The target is a bacterial WYL domain-containing protein.

Target sequence: MANHYEIFISAIHGMKQVKITFDSKEKGIIERICIPFDFGQSRRYKDGLDRFHFYDLDSPDGKHNLSILPEQLHGLEIIEIPFEPKDYVNWTPNWIVVRDWGLYS

Starting nanobody, numbered sequentially along the chain: EVQLVESGGGLVQPGGSLTLSCAASGFISSIRGTAWYRQAPGKKRELVAFIFSSGLTVYMDSVKGRFTISRDNAKNSVYLQMNSLRAEDTAVYYCAASVRGPRGASWGQGTLVTVSS

Structure prediction before any mutation:
């Protein structure tokens, strides 16, 4: 069975949405439908820890960026619904996970 | 900048083994992870394996259990050990590094692997 890292990377390369189940500090265990963005250290967090980074399609308050420590992630499932990077990436990205997203690589 | 040079490609029989090397030079401290990709004739380039600077490794299903990615920091090199090779593994293999900064990635020029009887 593929581990969470392999599923995540596969979804990035396949340009597929994912369903995640994770331990939200504020809300307990919740599910979200997301776009997988990257895995690695974030400029925002100074603790040096690697995180899964998502665009949260289900965000109730419009804050779409979602960064999850591996221990917070309880489930990760590819949904066979594609996405287009142009619809979600509105900056010049500097991805840790190398990918072929055309202009958004 | 980071420059990557692949080596180790060649002709091998089905069931055989081959080791590819990816030597990095330049600003190697900016590398956050290194991947092997491959491109068979008439096909899109596909990810094979990835190693993060932390040492975490990821493999695509088509190679899992047969290929091993590893890193030797003393030689600034990343390797792909390919075992139990199949005709379907025939491709040009590319090394790619995730690099801090505006370029984002650096790619090697590729090394050809041919698996044939």
């Amino acid at each position: 069975m593929a581990n969470h890292y392999e599923i995540f990377i596969s979804a990035i390369h396949g340009m597929k949405q994912v369903k995640i189940t994770f331990d939200s500090k504020e809300k307990g265990i919740i599910e979200r439908i997301c776009i997988p963005f990257d895995f690695g250290q974030s400029r925002r967090y100074k603790d040096g820890l690697d995180r899964f980074h998502f665009y949260d399609l289900d965000s109730p308050d419009g804050k779409h960026n979602l960064s999850i420590l591996p221990e917070q992630l309880h489930g990760l499932e590819i949904i066979e619904i594609p996405f287009e990077p142009k619809d979600y990436v509105n900056w010049t990205p500097n991805w840790i996970v190398v990918r072929d997203w055309g202009l958004y690589s | 900048e980071v420059q990557l040079v692949e080596s180790g490609g060649g002709l091998v029989q089905p069931g055989g083994s081959l080791t590819l090397s990816c030597a990095a030079s330049g600003f190697i401290s900016s590398i956050r992870g290194t991947a092997w990709y491959r491109q068979a004739p008439g096909k899109k380039r596909e990810l094979v394996a990835f190693i993060f600077s932390s040492g975490l490794t990821v493999y695509m299903d088509s190679v899992k259990g047969r290929f091993t990615i590893s890193r030797d920091n003393a030689k600034n090199s990343v390797y792909l050990q390919m075992n139990s090779l199949r005709a379907e593994d025939t491709a040009v293999y590319y090394c790619a590094a995730s690099v801090r900064g505006p370029r984002g990635a650096s790619w090697g020029q590729g090394t050809l692997v041919t698996v044939s009887s």

Every structure and effect described here is a computed prediction, and none rests on a binding measurement.

## Candidate 1: V58K+G104V

V58K+G104V is expected to reduce affinity sharply relative to the starting design, our first reference. The binder's Val58, in CDR2, rests against Glu6 and Ile9 on a target helix, while its Gly104, in CDR3, only grazes target Asn94 and Trp95. The mutant cannot be placed reliably on the target. A long, charged lysine may suit Ile9 poorly despite the nearby glutamate, but either mutation could be responsible.

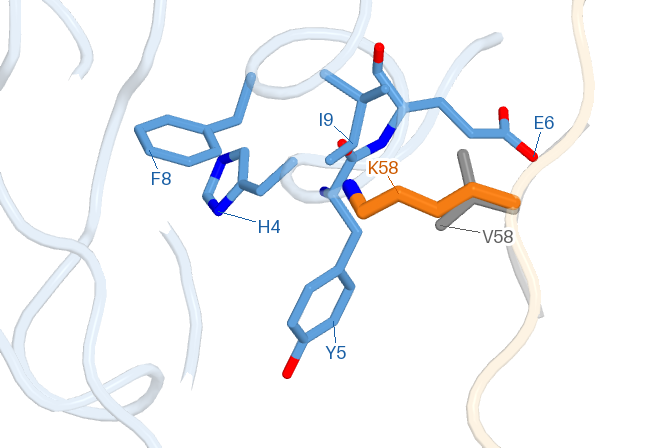
V58K is laid onto the reference pose near target Tyr5, Glu6 and Ile9, with the old side chain gray, the new one orange and target residues blue. These views use one predicted model apiece and draw its polar contacts as dashes; the text goes by what most predictions agree on, which may be fewer bonds.

## Candidate 2: I28T+S54K

I28T+S54K is expected to enhance affinity and becomes the reference. Binder position 28, in CDR1, makes no lasting contact with either side chain. In CDR2, Ser54 also has no steady partner, whereas Lys54 lies against target Asp50, forms a salt bridge with it and hydrogen-bonds to the backbone of target Gly48. Lysine's reach and positive charge offer a plausible explanation, although neither mutation is tested alone.

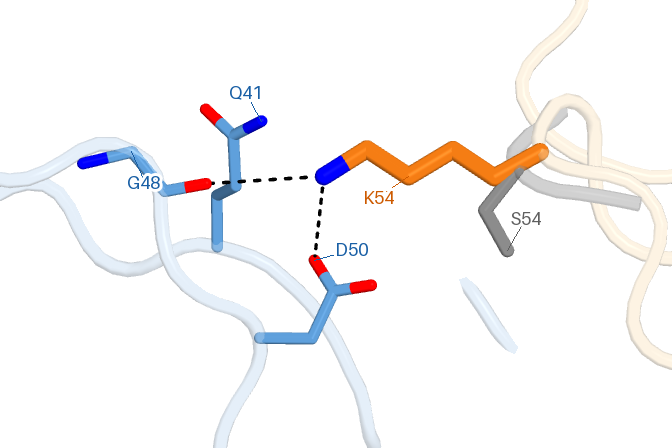
S54K is shown with target Gln41, Gly48 and Asp50.

## Candidate 3: F52P+L56F

With F52P+L56F, a large reduction in affinity is expected. In the reference CDR2, Phe52 sits against a hydrophobic patch of target Ile9, Phe39, Ile96 and Val97, and Leu56 touches target Tyr5. No dependable binding mode emerges for the mutant. Proline removes the aromatic ring and restricts the backbone, while a phenylalanine at 56 may be too bulky.

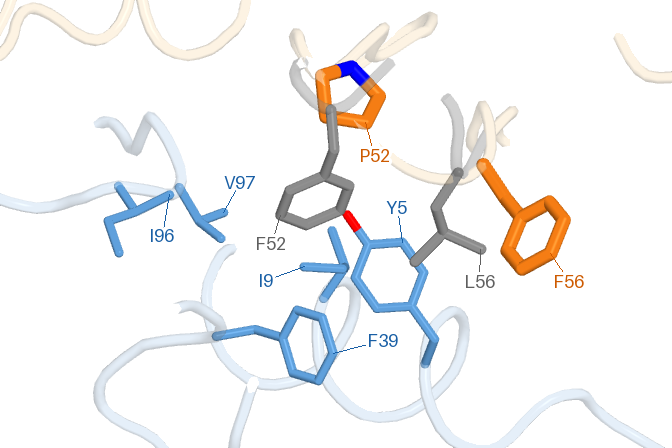
F52P+L56F is shown with target Tyr5, Ile9, Phe39, Ile96 and Val97.

## Candidate 4: R32Y

R32Y alone is expected to reduce affinity greatly. Arg32 in CDR1 hydrogen-bonds to Asn94 and the Trp95 backbone in a target loop, and lies against Ile96 there. With tyrosine, the binder's placement becomes uncertain. A rigid ring with one hydroxyl probably cannot replace a flexible chain tipped with several hydrogen-bond donors.

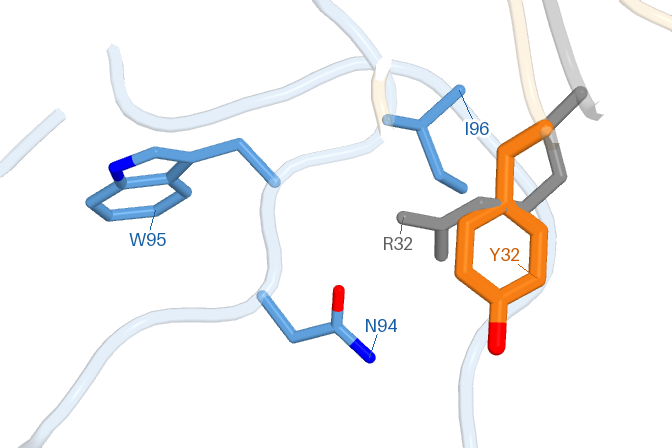
R32Y appears beside target Asn94, Trp95 and Ile96.

## Candidate 5: F50L+F52N+S98G

The combination F50L+F52N+S98G is expected to enhance affinity, and all three mutations enter the reference. In CDR2, Phe50 presses on target Val97 and Val98, which Leu50 only brushes. Asn52 gives up the hydrophobic contacts of Phe52 and instead touches and hydrogen-bonds to target Tyr5. In CDR3, Gly98 loses the bonds that serine makes to the backbone of target Trp95 and Ile96.

Elsewhere, binder Tyr37 loses its hold on target Val98, and binder Lys54 its bond to target Gly48. The new bond to Tyr5 may help, but with so much lost, the contacts do not explain the gain.

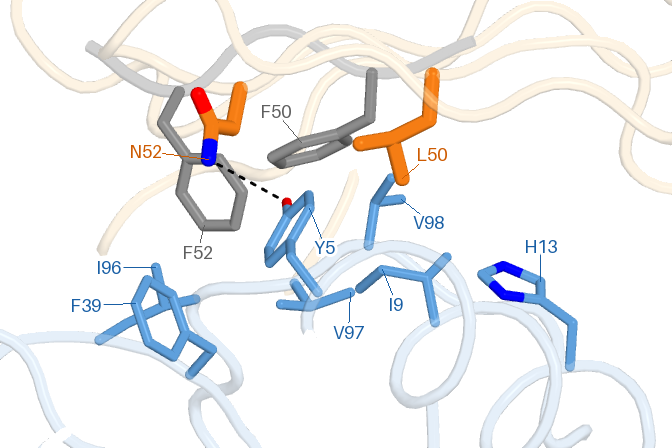
F50L+F52N is shown among target Tyr5, Ile9, Phe39, Val97 and Val98.

## Candidate 6: G98S

Restoring serine with G98S is expected to enhance affinity, making this the reference. Where glycine scarcely reaches target Val98, the binder's Ser98 contacts target Ile96 and Val98 and again hydrogen-bonds to the backbone of Trp95 and Ile96. A small hydroxyl side chain seems well suited to this exposed backbone. The previous gain therefore probably comes despite S98G: a favorable combination can hide an unfavorable mutation.

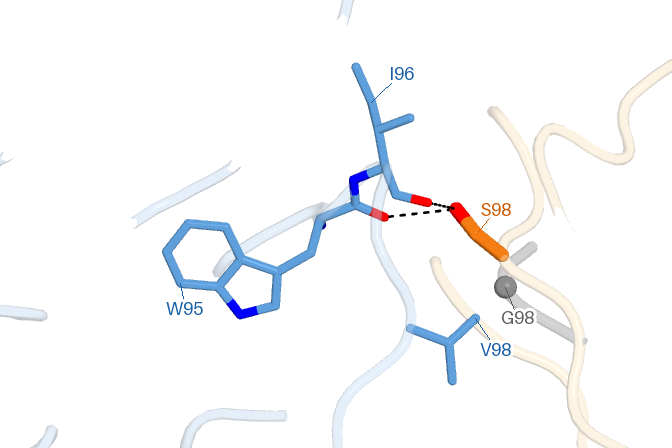
G98S appears with target Trp95, Ile96 and Val98.

## Candidate 7: S98V+G101N

Affinity is expected to fall steeply with S98V+G101N. Both CDR3 positions engage the target loop in the reference, Ser98 as just described and Gly101 through a backbone hydrogen bond to target Asn94. The mutant has no trustworthy modelled complex. Valine lacks serine's hydroxyl, and asparagine may disturb a close approach that glycine allows.

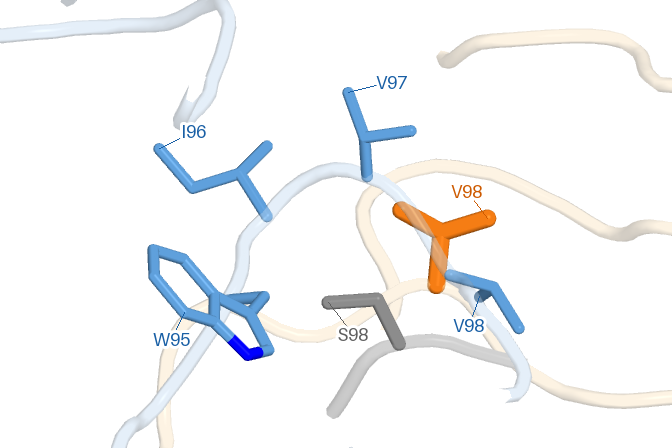
S98V is overlaid on the reference pose beside target Trp95, Ile96, Val97 and Val98.

## Candidate 8: N52F+L56R+V58N

N52F+L56R+V58N is expected to reduce affinity substantially. In the reference, binder Asn52, Leu56 and Val58 all meet target Tyr5, and Val58 also touches target Glu6 and Ile9. The new contacts cannot be assigned with confidence. Removing the amide at 52 while making two nonpolar neighbors charged or polar plausibly spoils the fit to the helix.

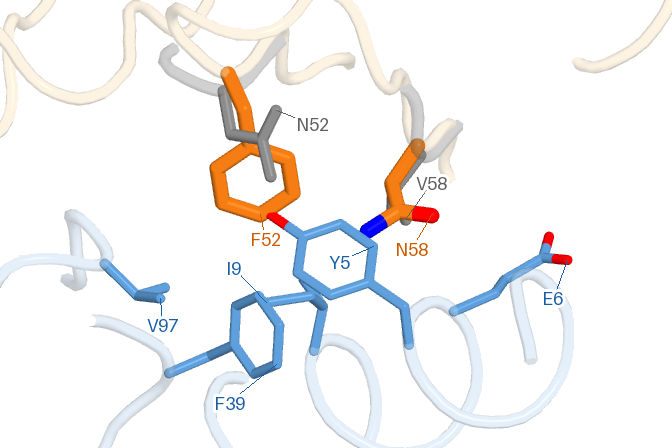
N52F+V58N is overlaid on the reference pose near target Tyr5, Glu6, Ile9 and Phe39.

## Candidate 9: R32W+K54H+V58L

A large loss of affinity is expected from R32W+K54H+V58L. The mutant finds no convincing orientation, so we can only reason from what is replaced. Tryptophan is unlikely to reproduce the bonds from binder Arg32 to the target loop. Histidine, shorter than lysine and mostly neutral, is a poorer partner for target Asp50, and leucine changes the shape presented to the target helix.

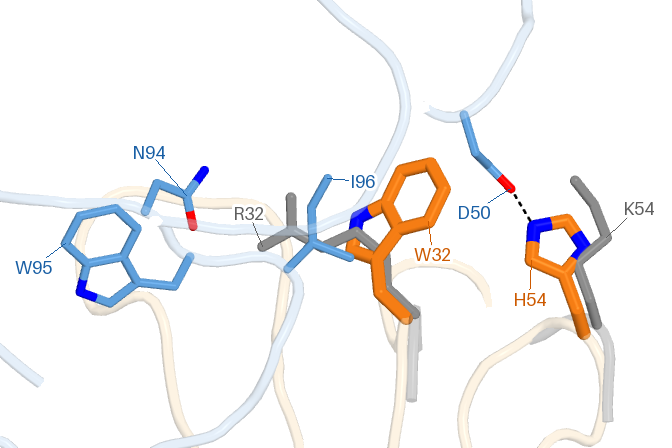
R32W+K54H is shown with target Asp50, Asn94, Trp95 and Ile96.

## Candidate 10: L50F+K54S

Returning to two starting residues, L50F+K54S, is expected to reduce affinity markedly. Binder Phe50 makes firmer contact than leucine with target Tyr5, Ile9 and Val98, but Ser54 loses the salt bridge to target Asp50. The added packing either fails to compensate for the lost charge pair or is itself unfavorable.

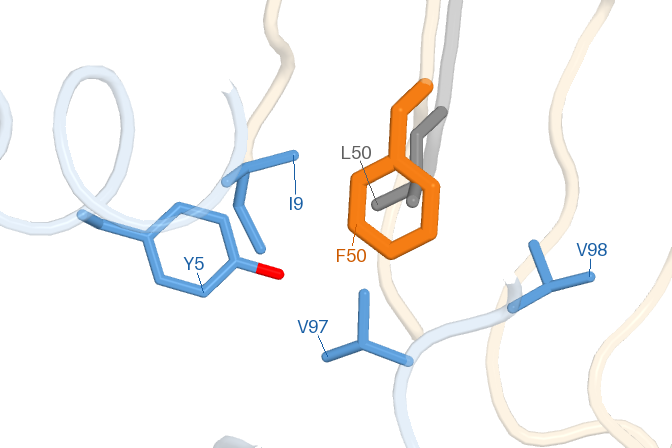
L50F appears among target Tyr5, Ile9, Val97 and Val98.

## Candidate 11: V58L+G104S

For V58L+G104S, the expected reduction in affinity is large. Binder Leu58 keeps valine's contacts with target Glu6 and Ile9 but not Tyr5, and binder Asn52 loses its hydrogen bond to that tyrosine. Ser104 sits more closely than glycine against target Asn94 and Trp95. The loosened hold on Tyr5 is a possible cause, suggesting that even conservative mutations can disturb a neighbor's bond.

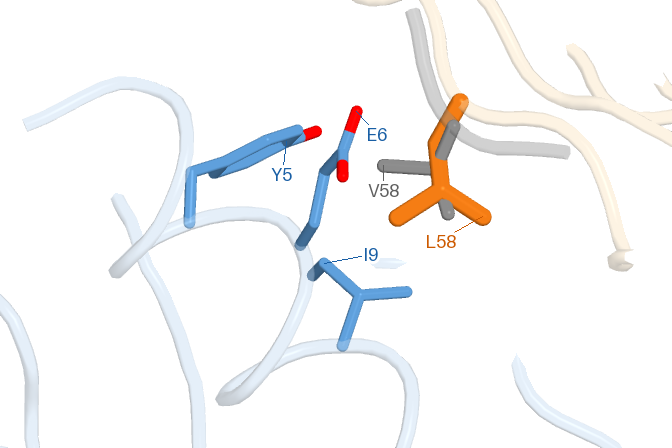
V58L is shown beside target Tyr5, Glu6 and Ile9.

## Candidate 12: L50F+N52F+G104S

L50F+N52F+G104S is expected to reduce affinity strongly. Both phenylalanines regain their original hydrophobic contacts, binder Lys64 settles against target Glu6, and Ser104 only skims the target. However, the bond from position 52 to target Tyr5 disappears, as does a salt bridge between framework Arg45 and target Asp100. These polar links may be worth more than the aromatic packing.

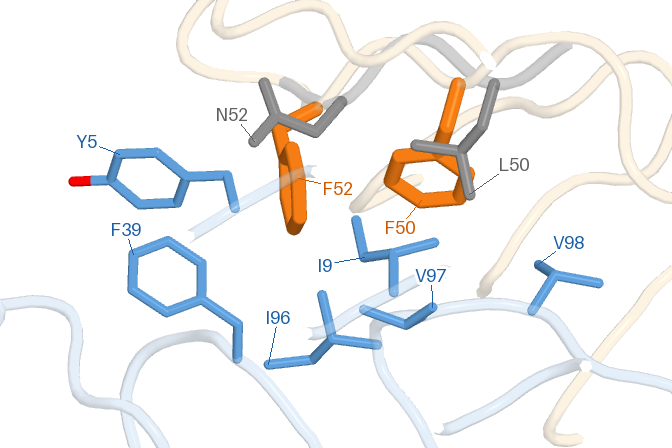
L50F+N52F is shown with target Tyr5, Ile9, Phe39, Ile96, Val97 and Val98.

## Candidate 13: R32I

The single mutation R32I is expected to reduce affinity sharply. Binder Ile32 still touches target Ile96 but cannot make arginine's hydrogen bonds to Asn94 and the Trp95 backbone. A new bond from binder Ser98 to the backbone of target Val98 does not make up the difference. Together with R32Y, this suggests that position 32 depends on arginine's polar tip.

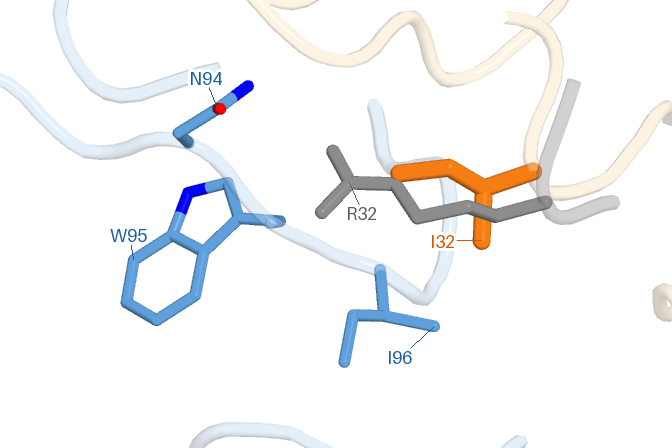
R32I appears beside target Asn94, Trp95 and Ile96.

## Candidate 14: R32L+L50F+N52F

With R32L+L50F+N52F, affinity is expected to drop a long way. Binder Leu32 keeps only the contact with target Ile96. Phe50 meets target Val97 and Val98, while Phe52 trades the bond to target Tyr5 for contact with Phe39 and Val97. Binder Ser98 exchanges its bond to the target backbone at Trp95 for one at Val98, and binder Arg45 loses target Asp100. Again, nonpolar contact seems a poor substitute for specific polar pairing.

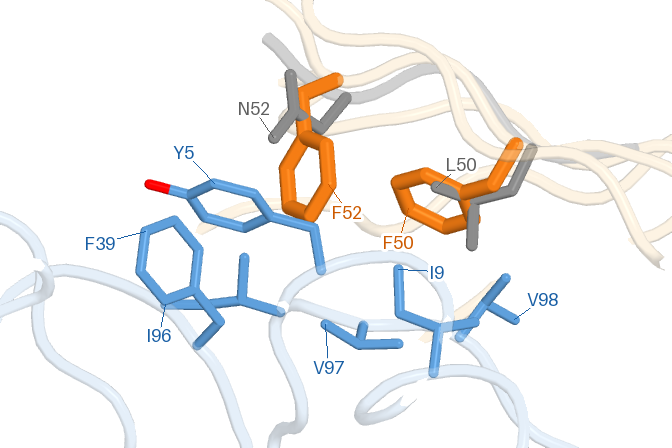
L50F+N52F appears among target Tyr5, Phe39, Val97 and Val98.

## Candidate 15: L50F+V58L+A97G

L50F+V58L+A97G is expected to reduce affinity greatly. In the reference, binder Leu50 and Ala97 touch the target only lightly, while Val58 rests on its helix. The mutant's pose is too uncertain for contacts to explain the result. Larger residues at 50 and 58 might crowd the helix, and glycine might loosen the base of CDR3.

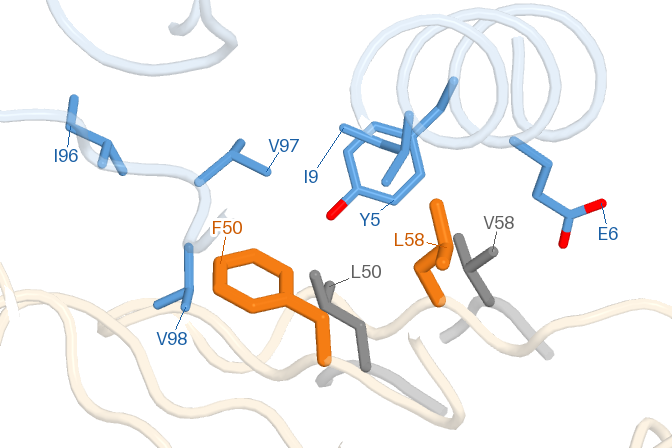
L50F+V58L is shown with target Tyr5, Glu6, Ile9, Val97 and Val98.

## Candidate 16: L56S+S98P

A steep reduction in affinity is expected for L56S+S98P. No reliable complex is predicted. Serine probably cannot cover target Tyr5 as binder Leu56 does. Proline has neither a hydroxyl nor a backbone NH, so it is unlikely to keep the bonds from binder position 98 to target Trp95 and Ile96.

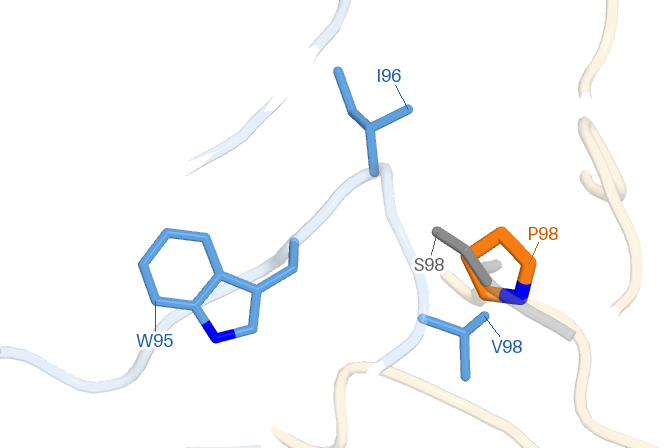
S98P is overlaid on the reference pose near target Trp95, Ile96 and Val98.

## The resulting design

Candidate 6 is the best overall. It carries I28T+F50L+F52N+S54K, which together are expected to enhance affinity greatly over the starting design, and its interface is predicted with confidence.

Final sequence: EVQLVESGGGLVQPGGSLTLSCAASGFTSSIRGTAWYRQAPGKKRELVALINSKGLTVYMDSVKGRFTISRDNAKNSVYLQMNSLRAEDTAVYYCAASVRGPRGASWGQGTLVTVSS

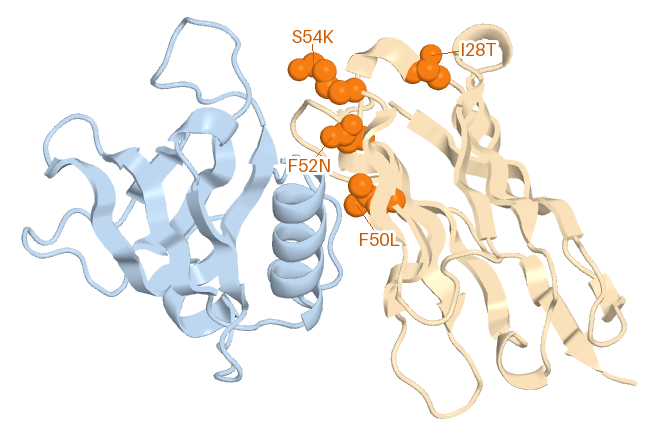
The whole final complex shows the target in pale blue and the binder in pale orange, with side chains that differ from the start as orange spheres.

## What this target wants

Along the target loop around Asn94 to Ile96, the predictions favor hydrogen bonding from arginine at binder position 32, serine at 98 and the backbone of Gly101. Arg32 and Ser98 have the clearest support, because single mutations test them.

Near the target helix, they favor asparagine at binder position 52 to bond with Tyr5, and aliphatic side chains around it: Leu50, Leu56 and Val58. Lysine at 54 supplies a positive charge for target Asp50. These preferences come from combined mutations and are less certain individually.

The framework also contributes, although no candidate mutates these positions. Binder Tyr37 and Leu47 meet target His13, Tyr37 bonds to the backbone of target Val98, and binder Arg45 and Lys64 pair with target Asp100 and Glu6, respectively.

The predictions argue against aromatic or aliphatic replacements for Arg32 and against giving up Ser98. They also disfavor the tested combinations that replace Lys54, Leu56 or Val58, introduce proline at a contact, or restore phenylalanine at 50 or 52. On this surface, they favor keeping well-placed polar bonds over adding hydrophobic bulk.